The starting design is a 77-residue minibinder that lays its first strand alongside a strand of its target, a DUF4183 domain-containing protein from Cohnella, and rests its first and third helices on the neighbouring surface.

Target: MGETGAAGPAGPAGPPGPAGPLPAGIAVLPSSALYLAFMQEDTSGGPVTIDAGEFTVNGAPAAGFEGLGPNAYSMLYLNGVPQEQDLYALTSTAVTIDLDGSTLLAGTPVMVQIVSFSVEITA

Starting design: STPTKELDGEILYKMLMAMAAAERKAGRRLTQEEKLKLLAKPLQEIFDKIGLTDPDLQRQLGMAIVNVFVPLMRAQQ

Predicted starting complex, target first:
Amino acid sequence: MGETGAAGPAGPAGPPGPAGPLPAGIAVLPSSALYLAFMQEDTSGGPVTIDAGEFTVNGAPAAGFEGLGPNAYSMLYLNGVPQEQDLYALTSTAVTIDLDGSTLLAGTPVMVQIVSFSVEITA
Amino acid sequence: STPTKELDGEILYKMLMAMAAAERKAGRRLTQEEKLKLLAKPLQEIFDKIGLTDPDLQRQLGMAIVNVFVPLMRAQQ
Repeated sequence: MGETGAAGPAGPAGPPGPAGPLPAGIAVLPSSALYLAFMQEDTSGGPVTIDAGEFTVNGAPAAGFEGLGPNAYSMLYLNGVPQEQDLYALTSTAVTIDLDGSTLLAGTPVMVQIVSFSVEITA
Repeated sequence: STPTKELDGEILYKMLMAMAAAERKAGRRLTQEEKLKLLAKPLQEIFDKIGLTDPDLQRQLGMAIVNVFVPLMRAQQ
């Protein structure tokens, strides 16, 4: 019984709707940092480790990779190509990359991005 | 002031990758409702981990998370 109004044909996906203000009670606070280094020599084969001090962040030498932990995720980019997380390990002092037979040429950009989200919830 | 909760990073990463893969497969951007449907399960995991049970606040947070991913997805292209 009950008749729903006729659904029109599915229209094309429109542009993302305008971001409305967050309702009272929720605020989302993203954080992102991007670290950049360059391979110092042609590197092939097994694991390669690059110290965090070889990276820059905000144009300055990095003291370490900041913000790691269970409430952050990382992305590793080799020559702009994102790598799956099971192919590298990241600590506050270094990134270790499993090349698995691949070669990275000297001068190849290496980027580490660390992202987290915090939420403030008010009654 | 209100306590701040931090979201599980592995869940966020999987959500970002799922959205990026879905848009790549579709050849278009997903609508907000399509994103919420795609991410319903990992969003529920987030709600459980931070102890958020109020359905209205769950909906608000889910929409806010989905909306933040738009610029993050553009940075990966």

The binder's strand makes backbone hydrogen bonds with target Phe117 and Val119. Its first helix covers target Tyr73 and Met75, and its third covers Ile26, Val28, Pro30 and Phe117. All structures and shifts in binding described here are computed, not measured. Each step alters the working design, the best one so far.

## Step 1: Asp8 and Glu10

What comes of changing aspartate 8 to leucine and glutamate 10 to serine?

Result: The variant is a far poorer predicted binder. Both original residues, near the start of the first helix, only graze target Pro70. With no reliable placement for the variant, neither change can be singled out.

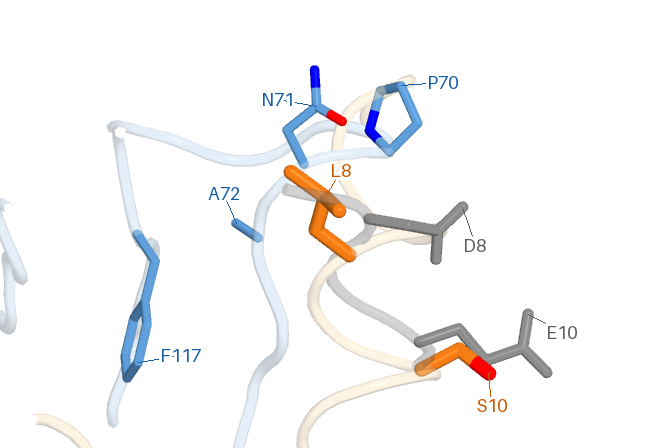
Aspartate 8 to leucine and glutamate 10 to serine, overlaid on the earlier pose, with old side chains gray, new ones orange, and target residues including Pro70 and Asn71 blue. In every panel, a dashed line is a polar contact in that particular model; the discussion ignores those that don't recur across predictions.

## Step 2: Thr2 and Leu7

How does the design fare with threonine 2 to valine and leucine 7 to phenylalanine?

Result: It becomes a much poorer predicted binder, with no dependable bound structure. Originally Thr2 touches target Ile121, while Leu7 lies against target Phe117 and Val119. A ring may crowd that spot, though either strand change could be responsible.

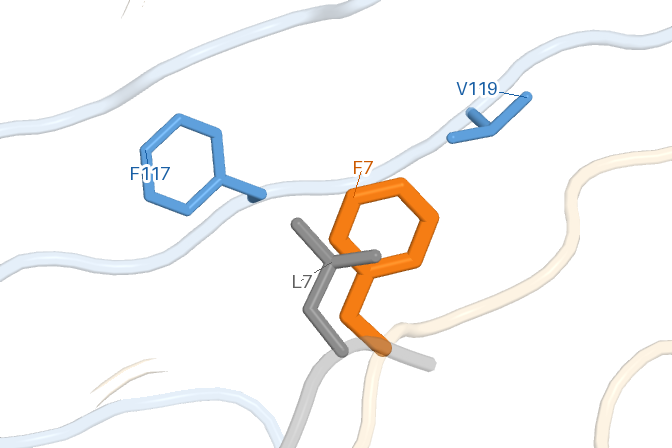
Leucine 7 to phenylalanine beside target Phe117 and Val119.

## Step 3: Asp8 and Gly9

What about aspartate 8 to serine with glycine 9 to tryptophan?

Result: This is a far poorer predicted binder, and its position is uncertain. Gly9 sits close enough to target Pro70 for a backbone hydrogen bond, so tryptophan may not fit. Losing Asp8 could also matter.

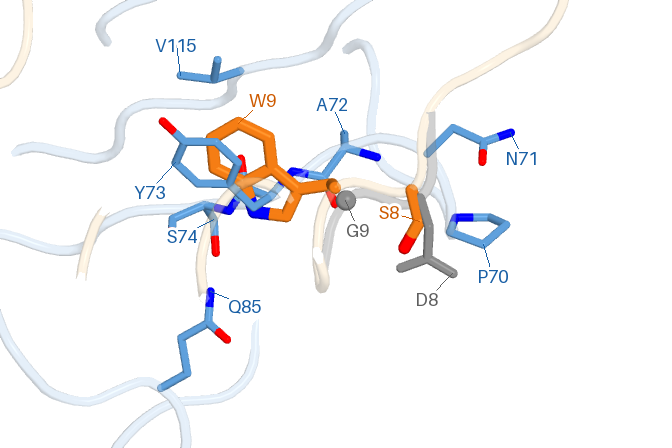
Glycine 9 to tryptophan and aspartate 8 to serine, overlaid on the earlier pose near target Pro70, Asn71 and Tyr73.

## Step 4: Leu7 and Phe69

What if leucine 7 to phenylalanine accompanies phenylalanine 69 to arginine?

Result: The pair gives a much poorer predicted binder that cannot be placed reliably. Both original side chains contact target Phe117. Extra bulk on the strand, a buried charge on the third helix, or both may disturb this hydrophobic cluster.

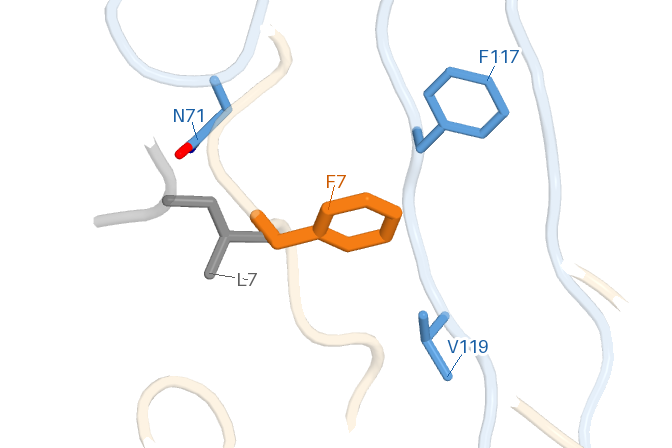
Leucine 7 to phenylalanine near target Asn71, Phe117 and Val119.

## Step 5: Arg29

Does arginine 29 to leucine make a difference?

Result: Predicted binding is about the same. Neither side chain makes lasting contact with the target from this loop, and the starting design remains the working design.

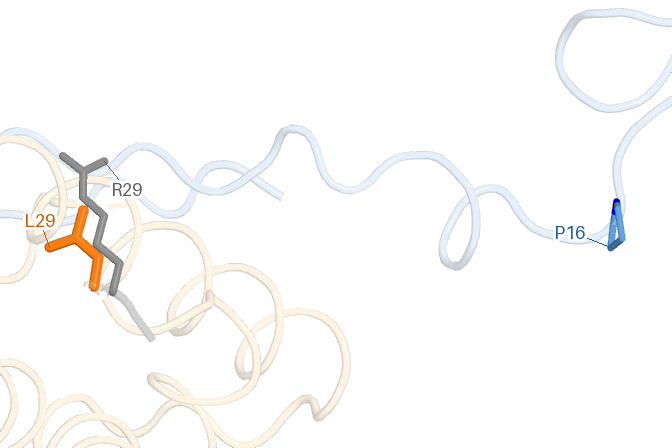
Arginine 29 to leucine, shown with target Pro16.

## Step 6: Leu12

What does leucine 12 to methionine do in the first helix?

Result: It makes a far better predicted binder, which becomes the working design. Leucine touches target Tyr73 and Phe117, whereas methionine keeps only Phe117. Other contacts also lapse, including binder Glu6's hydrogen bond to target Asn71. The contacts do not explain the gain, though flexible, unbranched methionine may fit with less strain.

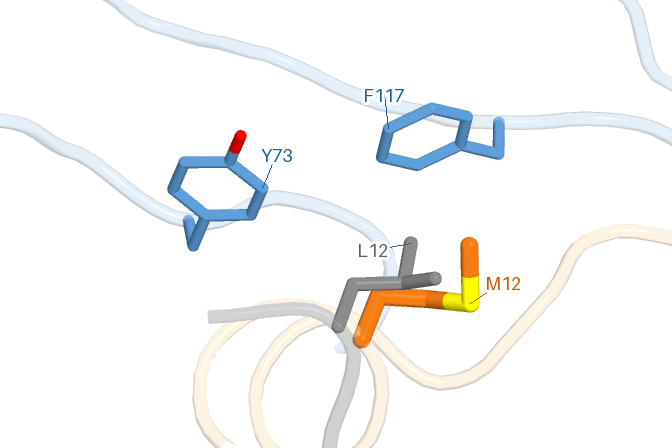
Leucine 12 to methionine beside target Tyr73 and Phe117.

## Step 7: Pro3 and Glu10

What follows from proline 3 to glutamate with glutamate 10 to glutamine?

Result: The design is a better predicted binder, and both changes carry forward. Position 3 keeps its backbone hydrogen bond with target Ile121, and Gln10 only brushes the target. Binder Thr2 gains a hydrogen bond to target Thr122, and binder Gln60 one to the backbone of target Ile26. Removing proline may ease strand pairing, but neither change is tested alone.

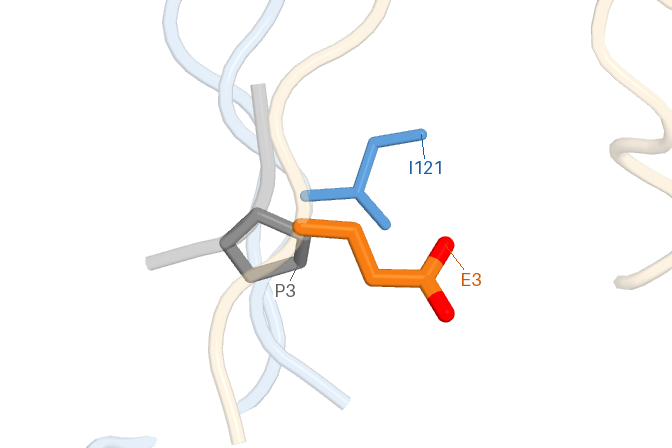
Proline 3 to glutamate beside target Ile121, with the old binder overlaid on the new pose.

## Step 8: Glu6

How does glutamate 6 to leucine compare?

Result: Predicted binding is essentially level, so glutamate stays. Leucine keeps this strand position's contact with target Asn71 and adds Ser118, polar partners that probably offer a hydrophobic side chain little.

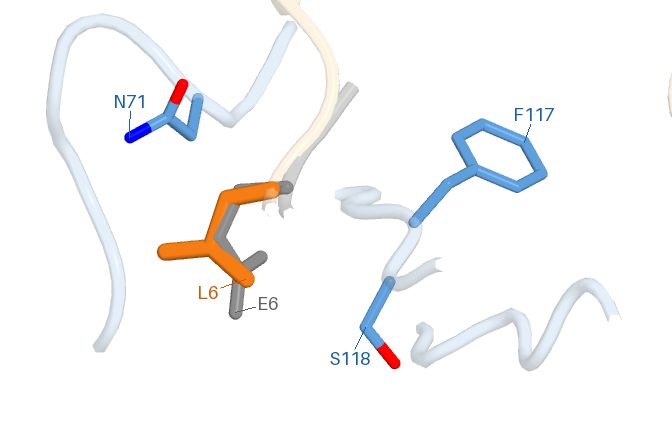
Glutamate 6 to leucine near target Asn71, Phe117 and Ser118.

## Step 9: Phe69

What is the effect of phenylalanine 69 to leucine?

Result: A better predicted binder emerges and takes over as the working design. Phe69 by now only skims target Phe117, while leucine settles against it, and binder Val68 regains target Pro30. The smaller hydrophobic side chain may seat the third helix more snugly.

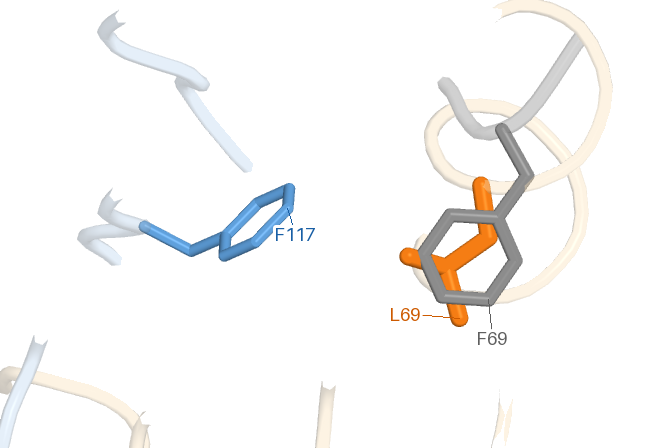
Phenylalanine 69 to leucine beside target Phe117.

## Step 10: Leu52

Does leucine 52 to phenylalanine, in a loop, matter?

Result: The variant is a comparable predicted binder and is not kept. Leucine scarcely reaches target Ile121, while the ring contacts both Ile121 and Ile26. Losses elsewhere, including binder Thr2's hydrogen bond to target Thr122, may offset this.

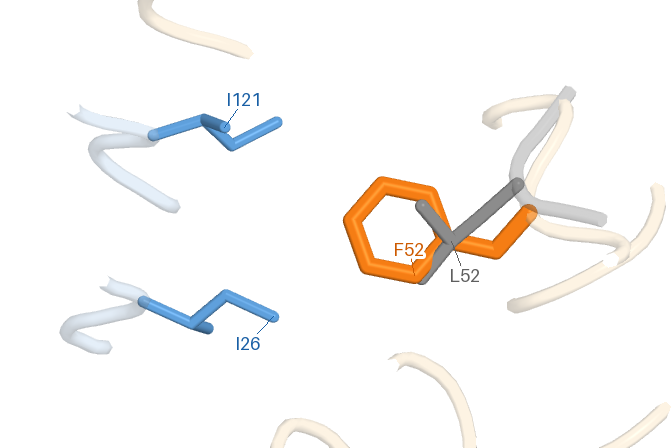
Leucine 52 to phenylalanine near target Ile26 and Ile121.

## Step 11: Tyr13

What happens with tyrosine 13 to arginine in the first helix?

Result: It yields a poorer predicted binder. Arginine still touches target Tyr73, Met75 and Gln85 and adds a hydrogen bond to the Ser74 backbone. However, binder Gly9 loses its bond to target Pro70, suggesting that the aromatic ring positions the helix better.

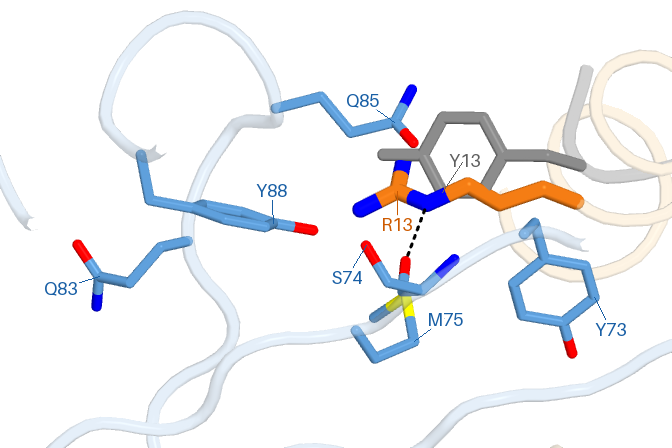
Tyrosine 13 to arginine among target Tyr73, Ser74, Met75 and Gln85.

## Step 12: Asp8

How does aspartate 8 to glutamate fare?

Result: This is a far poorer predicted binder. Aspartate grazes target Pro70 and glutamate grazes Pro70 and Asn71, which hardly explains the drop. Aspartate often caps the start of a helix, a job the longer side chain may do less well.

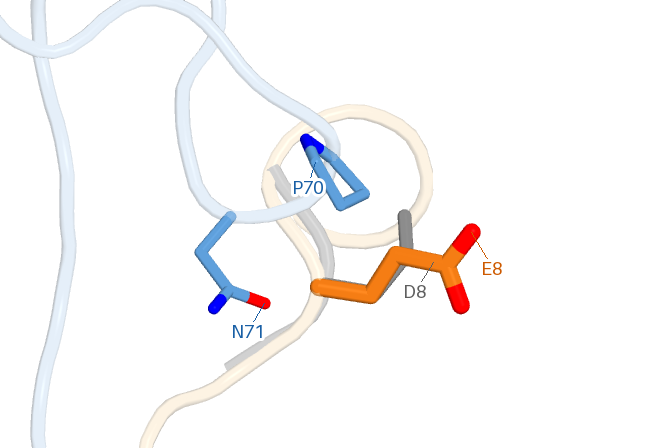
Aspartate 8 to glutamate near target Pro70 and Asn71.

## Step 13: Gly9

What does glycine 9 to serine bring?

Result: The design becomes a much poorer predicted binder. Serine touches target Asn71 and Ala72 and hydrogen-bonds to the Asn71 backbone, but glycine's backbone bond with target Pro70 disappears. Even a small side chain seems to displace the start of the helix.

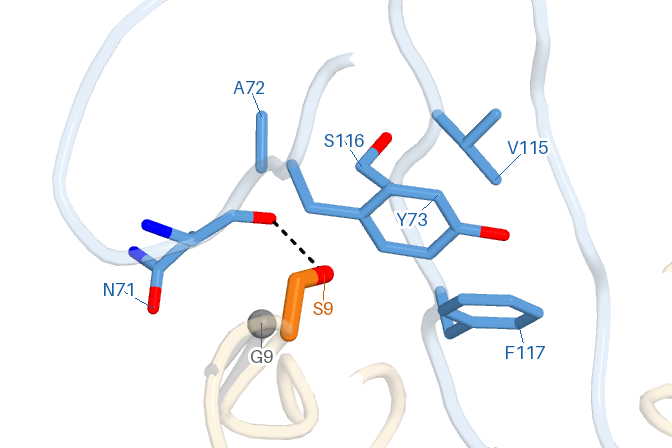
Glycine 9 to serine near target Asn71 and Ala72, with the old binder overlaid on the new pose.

## Step 14: Leu16

Where does leucine 16 to glutamate lead?

Result: It leads to a far poorer predicted binder. Hydrophobic contact between this first-helix position and target Tyr73 gives way to a hydrogen bond, and binder Leu72 leaves target Phe117. The bond probably cannot repay the cost of partly burying a charge.

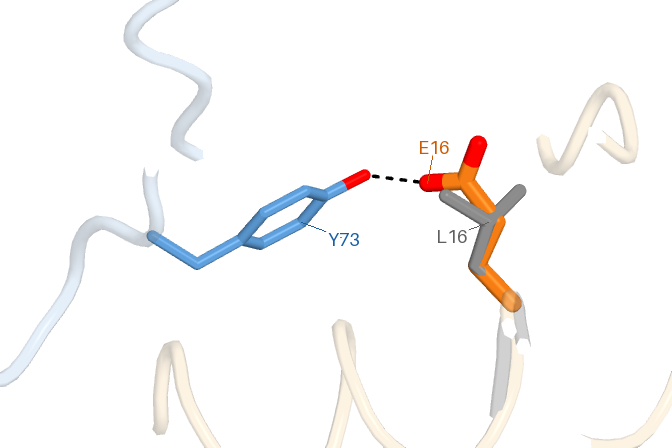
Leucine 16 to glutamate beside target Tyr73.

## Step 15: Leu7

What about leucine 7 to valine?

Result: Valine makes a poorer predicted binder. It still touches target Phe117 and Val119, but the backbone hydrogen bond with Phe117 is lost. Leucine's longer reach may let packing and strand pairing coexist.

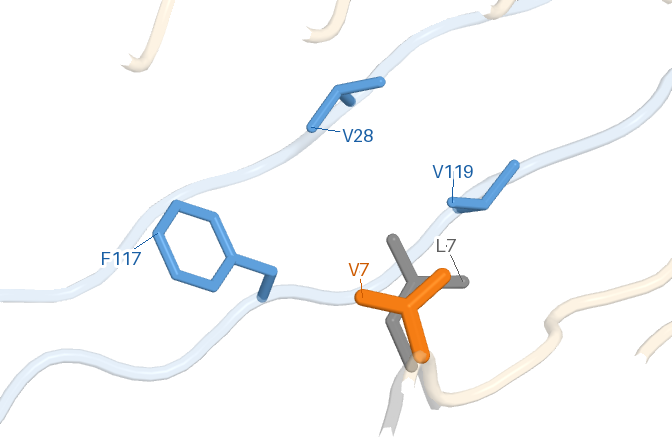
Leucine 7 to valine among target Val28, Phe117 and Val119.

## Step 16: Leu72

Does leucine 72 to methionine, in the third helix, shift the prediction?

Result: Predicted binding is little changed, so leucine stays. Methionine keeps the contact with target Phe117 and also reaches Pro30 and Val115, without evident benefit.

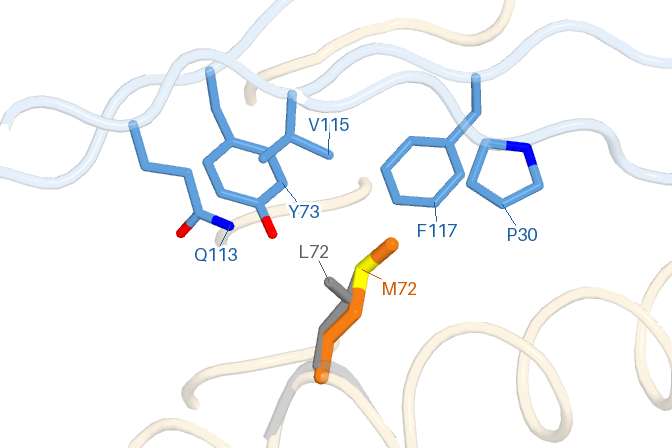
Leucine 72 to methionine near target Pro30, Val115 and Phe117.

## What the predictions favor

The best design overall carries leucine 12 to methionine, proline 3 to glutamate, glutamate 10 to glutamine and phenylalanine 69 to leucine. It is a far better predicted binder than the start, with a confidently modelled interface.

Final design: STETKELDGQIMYKMLMAMAAAERKAGRRLTQEEKLKLLAKPLQEIFDKIGLTDPDLQRQLGMAIVNVLVPLMRAQQ

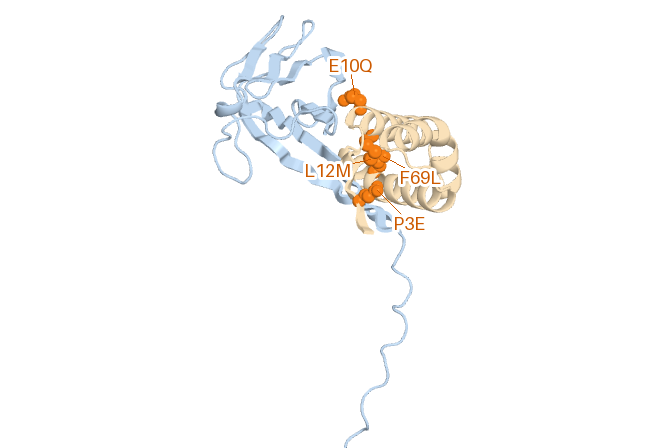
The whole final complex, with the target pale blue, the binder pale orange and side chains that differ from the start as orange spheres.

The predictions favor a binder strand whose backbone pairs with target Ala123, Ile121, Val119 and Phe117 through positions 1, 3, 5 and 7. Around target Phe117 they favor well-fitted hydrophobic side chains: leucine at 7 and 69, methionine at 12, and either at 72. Binder Leu57, Leu61, Ala64 and Val68, never varied here, extend this surface over target Ile26 and Val28.

On the binder's first helix, the preference is for aromatic Tyr13 and hydrophobic Leu16 against target Tyr73, preceded by the short Asp8 in the loop and Gly9 close to target Pro70. The predictions argue against lengthening Asp8, adding a side chain at 9, shortening Leu7, or placing charge at 13 or 16, even when new hydrogen bonds or contacts appear.